# Nanobody mutations against a Burkholderia toxin

The target was a Burkholderia toxin, possibly a single domain of it: MPAKVRVVRLTPLAETDLEEIWLYTFETWSIEQAERYVGELTAAFERLARGEWVGRPSRARDGYLRCLVGSHVVFFRETAHTLDVIRVLHQRMDVDRYL

The starting binder was a nanobody (VHH) of 120 residues: EVQLVESGGGLVQPGGSLTLSCAASGSTSRIRITAWYRQAPGKKRELVAGISTGGSRAYMDSVKGRFTISRDNAKNSVYLQMNSLRAEDTAVYYCAAAIGEINVVVNKYWGQGTLVTVSS

Modelled complex:
Amino acid sequence: MPAKVRVVRLTPLAETDLEEIWLYTFETWSIEQAERYVGELTAAFERLARGEWVGRPSRARDGYLRCLVGSHVVFFRETAHTLDVIRVLHQRMDVDRYL
Amino acid sequence: EVQLVESGGGLVQPGGSLTLSCAASGSTSRIRITAWYRQAPGKKRELVAGISTGGSRAYMDSVKGRFTISRDNAKNSVYLQMNSLRAEDTAVYYCAAAIGEINVVVNKYWGQGTLVTVSS
Repeated sequence: MPAKVRVVRLTPLAETDLEEIWLYTFETWSIEQAERYVGELTAAFERLARGEWVGRPSRARDGYLRCLVGSHVVFFRETAHTLDVIRVLHQRMDVDRYL
Repeated sequence: EVQLVESGGGLVQPGGSLTLSCAASGSTSRIRITAWYRQAPGKKRELVAGISTGGSRAYMDSVKGRFTISRDNAKNSVYLQMNSLRAEDTAVYYCAAAIGEINVVVNKYWGQGTLVTVSS
């Protein structure tokens, strides 16, 4: 059983990333799909915070971890008490330009 | 602690135009997305258009080309310009604001609604 208790926190850029994903998914597919897909992303944050999922080291920046969720990569850092979501970028984006 | 007040609804003929306004007060700096919804009698509420703090806009298909959402940050207001109105646009229109949360649509504040009637 995971014993870690981390609070999920998003940087302002990560919040903006989720807003843009929601709007894009709404316009492209539907409000139901936007709700479901953003829900999948936020559920992944909780799984990472509980230690159920483990990120891989990111080559884009020392100390960052990454996790693929759907079509997006979650970039994050961990402290003893928080999971800090730095960015949520489409897997085809050039991370060097956006990190 | 965000209050939203809609205005601009009314009776209009098919083909006519209306501009709806949504004035926000309170903790407005926390708003991430402002959106217009509408609900006709016996129908479920549907998202019409949304605008992010960064200015990105999205519209439901049936209003693209006819409705325009815009924002005036100095007035803390969001507008919905509705052109070429049709009978099916008749509904109560609601302004909603999503504030700084992970899932921006889960924690919405709602206005009271403004009625738009499109009738001959």

The site was mostly helical. The target offered acidic side chains at E15, E19, E20 and E27, hydrophobic ones at L18, W22, L23, F26, I31 and V38, and threonines at T16 and T42, while a strand contributed L10. Numbering runs sequentially along each chain and follows no antibody scheme.

Every structure and every effect on binding below came from computation, with nothing measured in an experiment. Each step mutated the best design so far, the incumbent, and was compared with it. Mutations always refer to the binder.

## Step 1: G100->Q

Predicted affinity after G100->Q was about unchanged. The mutation added a polar side chain to CDR3, but neither version could be placed reliably on the target, so there were no contacts to interpret. The starting design remained the incumbent.

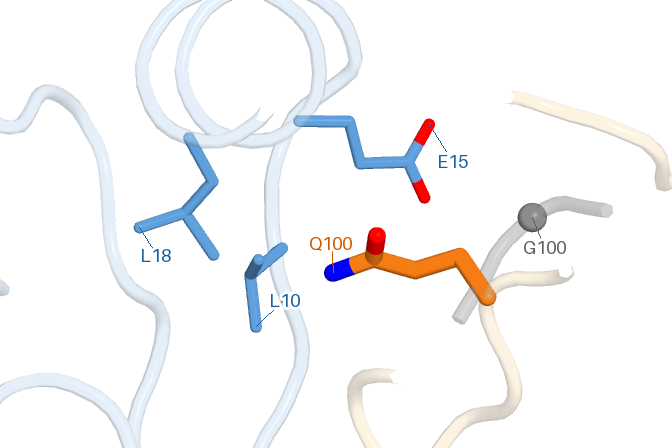
G100->Q, with the old residue in gray, the new side chain in orange and target L10, E15 and L18 in blue. In every panel, a dashed line is a polar contact in that particular model; only those that persist from model to model count as bonds in the text.

## Step 2: I33->Y

The outcome of I33->Y was a predicted loss of binding. A branched aliphatic residue in CDR1 became a larger aromatic one. With the binding geometry uncertain both before and after, the cause stayed unclear, and I33 was retained.

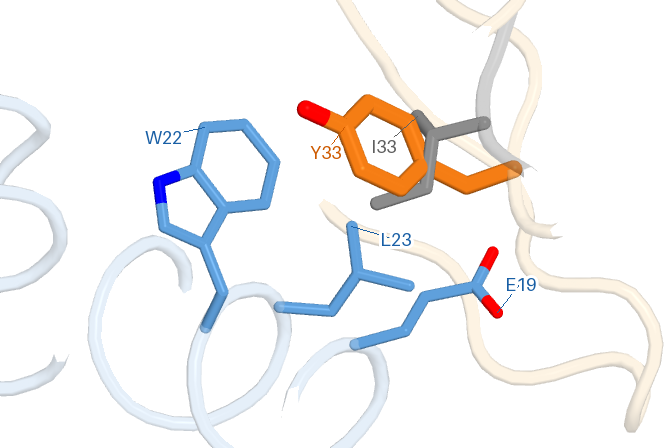
I33->Y beside target E19, W22 and L23.

## Step 3: A58->K

The computed verdict on A58->K was destabilizing for binding. A lysine in CDR2 might have seemed a natural match for an acidic site, but the variant had no more settled a position on the target than its parent. It was dropped.

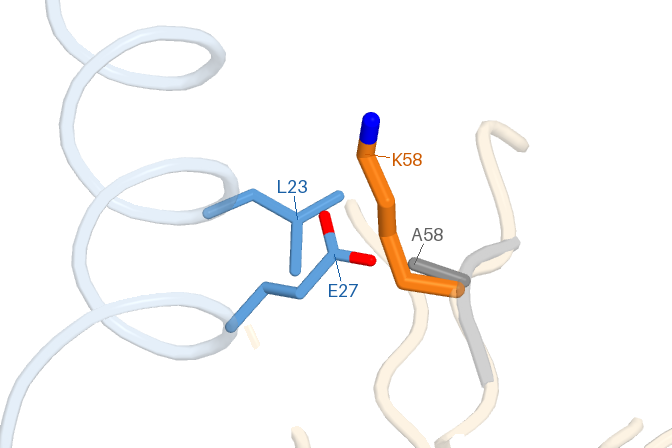
A58->K near target L23 and E27, with the old binder laid onto the new pose.

## Step 4: T53->R

Modelled affinity after T53->R improved greatly, and the variant became the incumbent. The nanobody now adopted a well-defined pose, in which R53 of CDR2 only grazed target E19. A long, positively charged side chain plausibly suited the acidic surroundings, although such light contact did not by itself explain so large a gain.

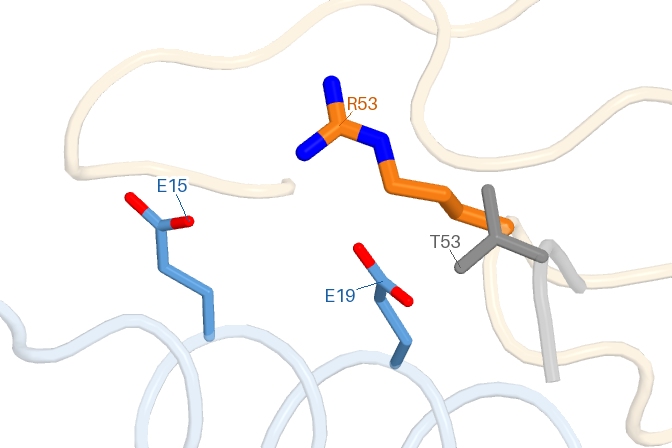
T53->R with target E15 and E19.

## Step 5: N103->G

N103->G resulted in a loss of predicted binding and was not kept. In CDR3, the asparagine had brushed target T42, and the glycine made similarly faint contact with target L18 and T42. Elsewhere, the backbone of binder Y59 lost its hydrogen bond to target E27. That suggested a change in one loop could alter how another sat.

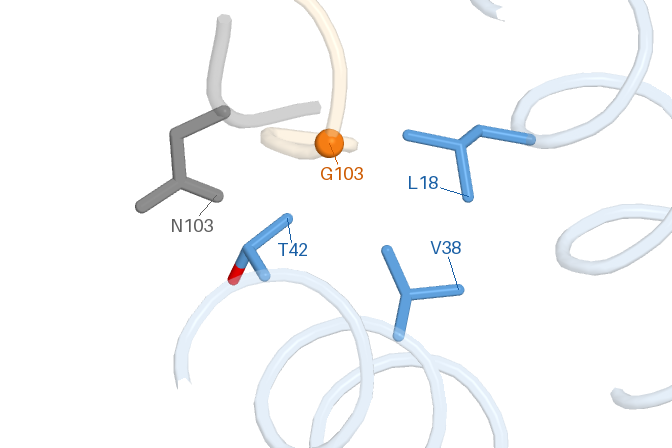
N103->G among target L18, V38 and T42.

## Step 6: S52->H

S52->H was computed to be strongly destabilizing for binding. The CDR2 serine had lain at the edge of contact with target E19, E20 and L23, and with histidine there was no longer a dependable pose. The ring probably needed more room than the helix allowed. The incumbent stood.

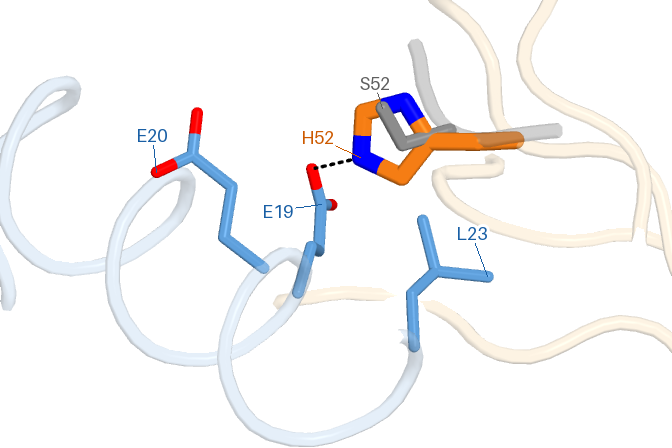
S52->H facing target E19, E20 and L23.

## Step 7: R32->K/R53->K/A58->I

Predicted affinity after R32->K/R53->K/A58->I fell sharply, and the set was discarded. In the incumbent, R32 of CDR1 had packed against target E15 and E19 and formed salt bridges with both. Binder R53 had skimmed target E19, and binder A58 had nestled against target L23, F26 and E27.

The variant could not be positioned with confidence. Both lysines preserved the charge, so charge alone was apparently insufficient. Losing arginine's broad, hydrogen-bonding guanidinium group or crowding position 58 could each have contributed.

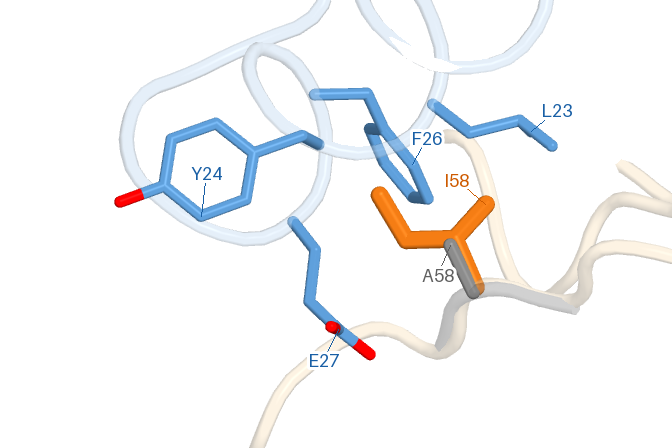
A58->I against target L23, Y24, F26 and E27, with the variant laid onto the earlier design's pose.

## Step 8: S52->H/N103->H/V105->S

The outcome of S52->H/N103->H/V105->S was a large predicted loss of binding. In CDR3, N103 had lightly touched target T42 and V105 had done the same at target E35, but the new complex was too uncertain to read. S52->H had been very damaging alone and may have sufficed here, leaving the other two mutations unjudged. None was carried forward.

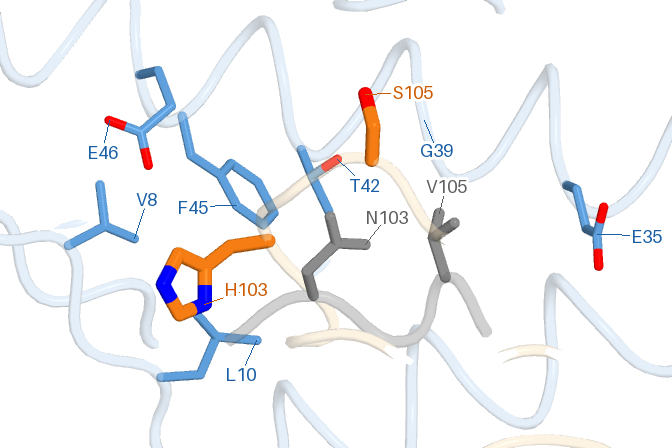
N103->H and V105->S with target residues including L10, E35, G39 and T42.

## Step 9: S52->G/G100->F/N103->G

The modelled verdict on S52->G/G100->F/N103->G was stabilizing for binding, and all three joined R53 in the incumbent. Position 100 had made no consistent contact as glycine, whereas phenylalanine packed against target L18 and E19. The new glycines stayed marginal, with G52 near target E19 and L23, and G103 near target G39 and T42.

Nearby contacts shifted too. Binder R32 traded its packing against target E19 for a hydrogen bond to target T16, binder I33 gained packing against target L23, and the backbone of binder R53 bonded to target E19. Covering hydrophobic surface with F100 and letting CDR2 settle closer were both plausible benefits, but neither was isolated. N103->G had hurt alone, so it may simply have been carried along.

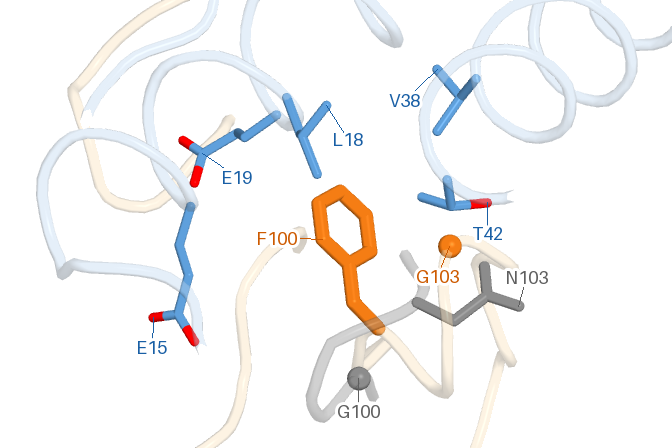
G100->F and N103->G with target E15, L18, E19, V38 and T42.

## Step 10: R57->T

Expected affinity after R57->T was essentially unchanged, so R57 stayed. This CDR2 arginine had only brushed target E27, and threonine brushed target L23 and E27. Binder R32 regained packing against target E19 while losing its bond to target T16. Position 57 looked peripheral, a reminder that an arginine near a glutamate need not contribute much.

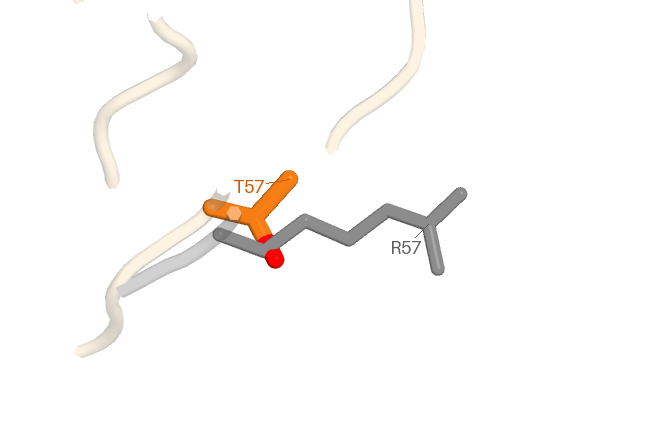
R57->T, with no target residue close enough to be drawn.

## Step 11: I33->F

I33->F produced a large loss of computed binding and was rejected. Isoleucine had packed against target W22 and L23, while phenylalanine left the nanobody without a credible placement. Together with the earlier tyrosine result, this suggested that the spot accommodated a branched aliphatic side chain better than a ring, however hydrophobic.

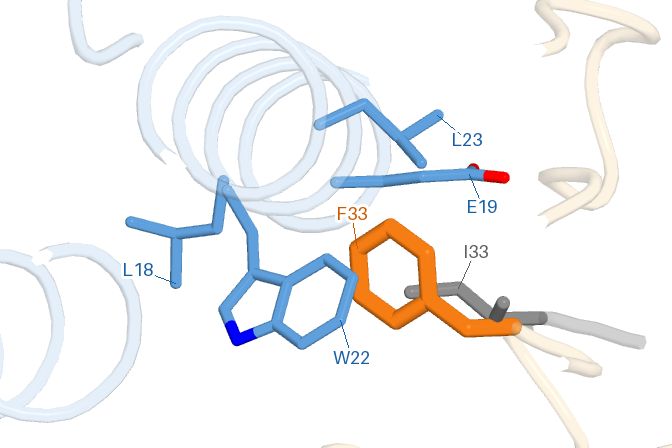
I33->F beside target L18, E19, W22 and L23.

## Step 12: G52->S/I102->P/V104->Y

G52->S/I102->P/V104->Y was predicted to be destabilizing for binding, and the incumbent was retained. In CDR3, V104 had lacked a steady partner, while tyrosine packed against target V8, L10 and T42 and hydrogen-bonded to T42 through its own backbone. Proline gave up the faint contacts of I102 with target T42 and E46, and the restored serine again skimmed target E19, E20 and L23.

Binder K64 gained a salt bridge to target E27, and binder R32 repacked against target E19. However, the contacts that binder R32, I33 and R53 had acquired in step 9 disappeared. The new CDR3 packing may have been outweighed by poorer seating of the other loops.

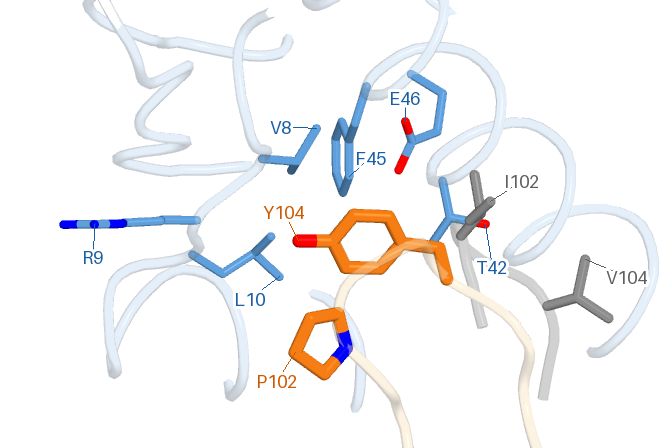
V104->Y and I102->P near target V8, L10, T42 and E46, with the old binder laid onto the new pose.

## Step 13: G50->E/Y59->M/G103->L

Modelled affinity after G50->E/Y59->M/G103->L was greatly reduced, and none of the three was kept. In CDR2, G50 had sat just within reach of target L23, and the Y59 backbone had bonded to target E27. Binder G103 had grazed target G39 and T42. No reliable pose survived. Placing a glutamate beside a leucine on an acidic helix was a likely liability, though the other mutations could not be cleared.

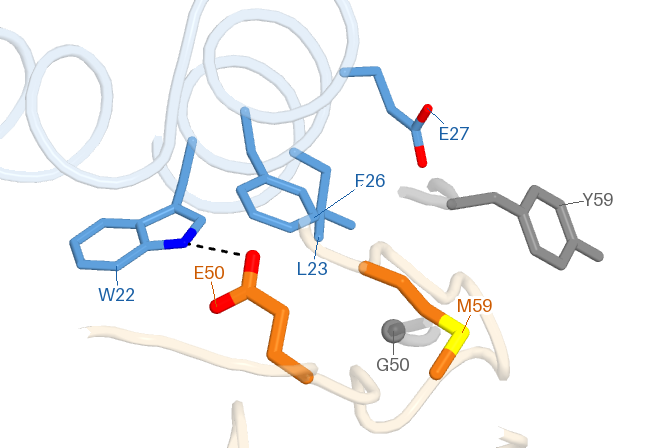
G50->E and Y59->M with target W22, L23, F26 and E27.

## Step 14: V105->Y

The outcome of V105->Y was a large predicted gain in binding, making this variant the incumbent. Valine had packed only against target W22. Tyrosine extended across target L18, E19 and W22 and hydrogen-bonded to the backbone of E19. It probably suited the spot because its ring could cover hydrophobic surface while its hydroxyl found a polar partner.

Binder F100 meanwhile exchanged packing against target E19 for target T42. Binder R32 lost its bond to target T16, and binder I33 its packing against target L23, so neither contact appeared essential.

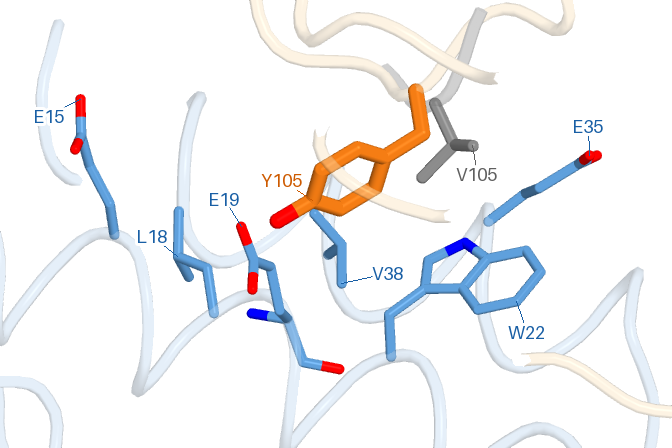
V105->Y among target residues including L18, E19, W22 and V38.

## Step 15: A58->F

The computed verdict on A58->F was severely destabilizing for binding, so alanine stayed. Its methyl group had fitted against target L23, F26 and E27, and with phenylalanine the binding geometry became unreliable. Lack of space was the simplest inference, consistent with the lysine and isoleucine variants at this position.

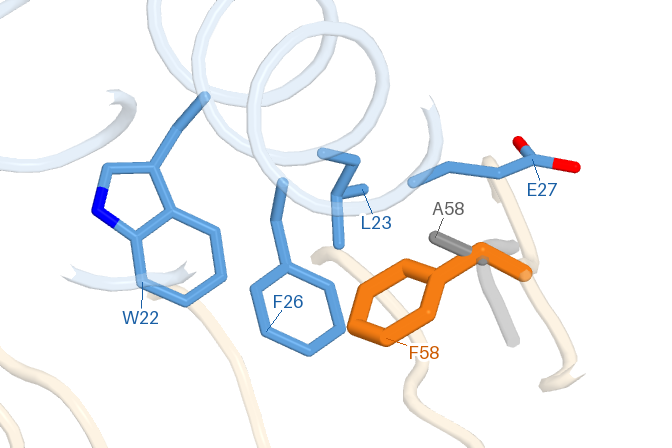
A58->F against target W22, L23, F26 and E27.

## Step 16: R32->Y/A58->I/Y59->I

Predicted affinity after R32->Y/A58->I/Y59->I dropped steeply, and the incumbent held. Tyrosine could not replace the salt bridges from R32 to target E15 and E19, and isoleucine again enlarged position 58. The backbone bond from position 59 to target E27 did not in principle require tyrosine, but without a trustworthy pose its fate was unknown. The blame could not be divided.

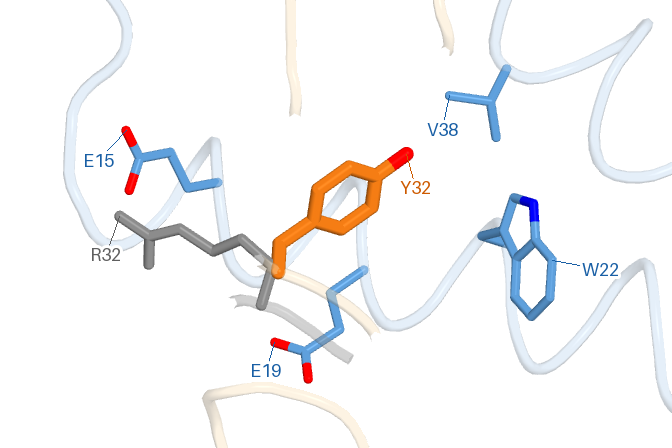
R32->Y with target E15, E19, W22 and V38.

## Step 17: G52->V

G52->V led to a large loss of modelled binding and was rejected. Valine packed against target E19 and L23, which glycine had hardly reached, and binder F100 regained packing against E19. However, the backbone hydrogen bonds from binder R53 and G54 to target E19, and from binder Y59 to target E27, all vanished. The branched side chain seemed to prop CDR2 away from the helix, adding contact at the expense of more valuable bonds.

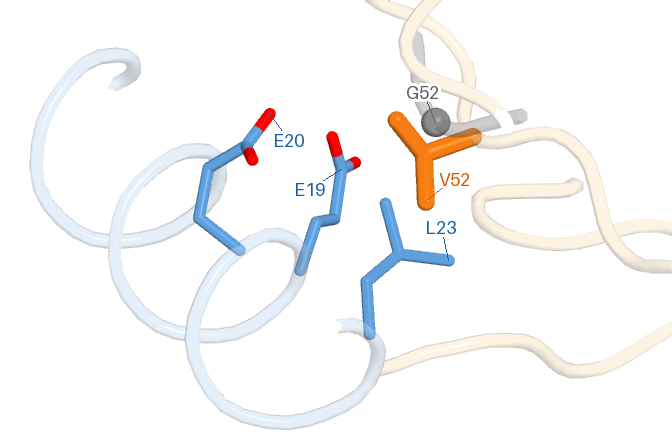
G52->V facing target E19, E20 and L23.

## The final design and what the target favored

The best design came from step 14. It carried S52->G/T53->R/G100->F/N103->G/V105->Y and was predicted to bind far better than the start, with a confidently modelled interface.

Its sequence was: EVQLVESGGGLVQPGGSLTLSCAASGSTSRIRITAWYRQAPGKKRELVAGIGRGGSRAYMDSVKGRFTISRDNAKNSVYLQMNSLRAEDTAVYYCAAAIFEIGVYVNKYWGQGTLVTVSS

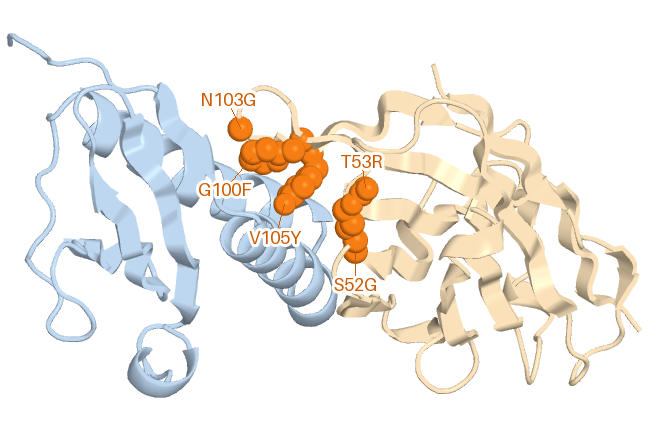
The whole final complex, with the target in pale blue, the binder in pale orange and the side chains that differ from the start as orange spheres.

At the acidic patch, the predictions favored arginine at binder positions 32 and 53. R32 formed salt bridges with target E15 and E19, while R53 brought a large gain that its direct contacts did not fully explain.

On the hydrophobic face, they favored aromatic residues in CDR3. Y105 lay against target L18, E19 and W22, and F100, whose contribution was never isolated, against target L10, L18 and T42. Aliphatic residues completed the cover, with binder I33 on target W22 and framework L47 on target W22, F26 and I31.

Where CDR2 approached the helix, they favored very small residues, namely G52 and A58. These appeared to leave room for the backbones of binder R53 and G54 to bond to target E19, and that of binder Y59 to target E27. Framework K64 also packed against target E27, and the backbone of binder G103 bonded to target T42.

The predictions disfavored bulk at binder positions 52 and 58 and aromatic rings at 33. Less certainly, since these came in combinations, they also disfavored replacing R32 or putting an acid at 50. Extra packing was a poor trade when it came with the loss of CDR2's backbone hydrogen bonds.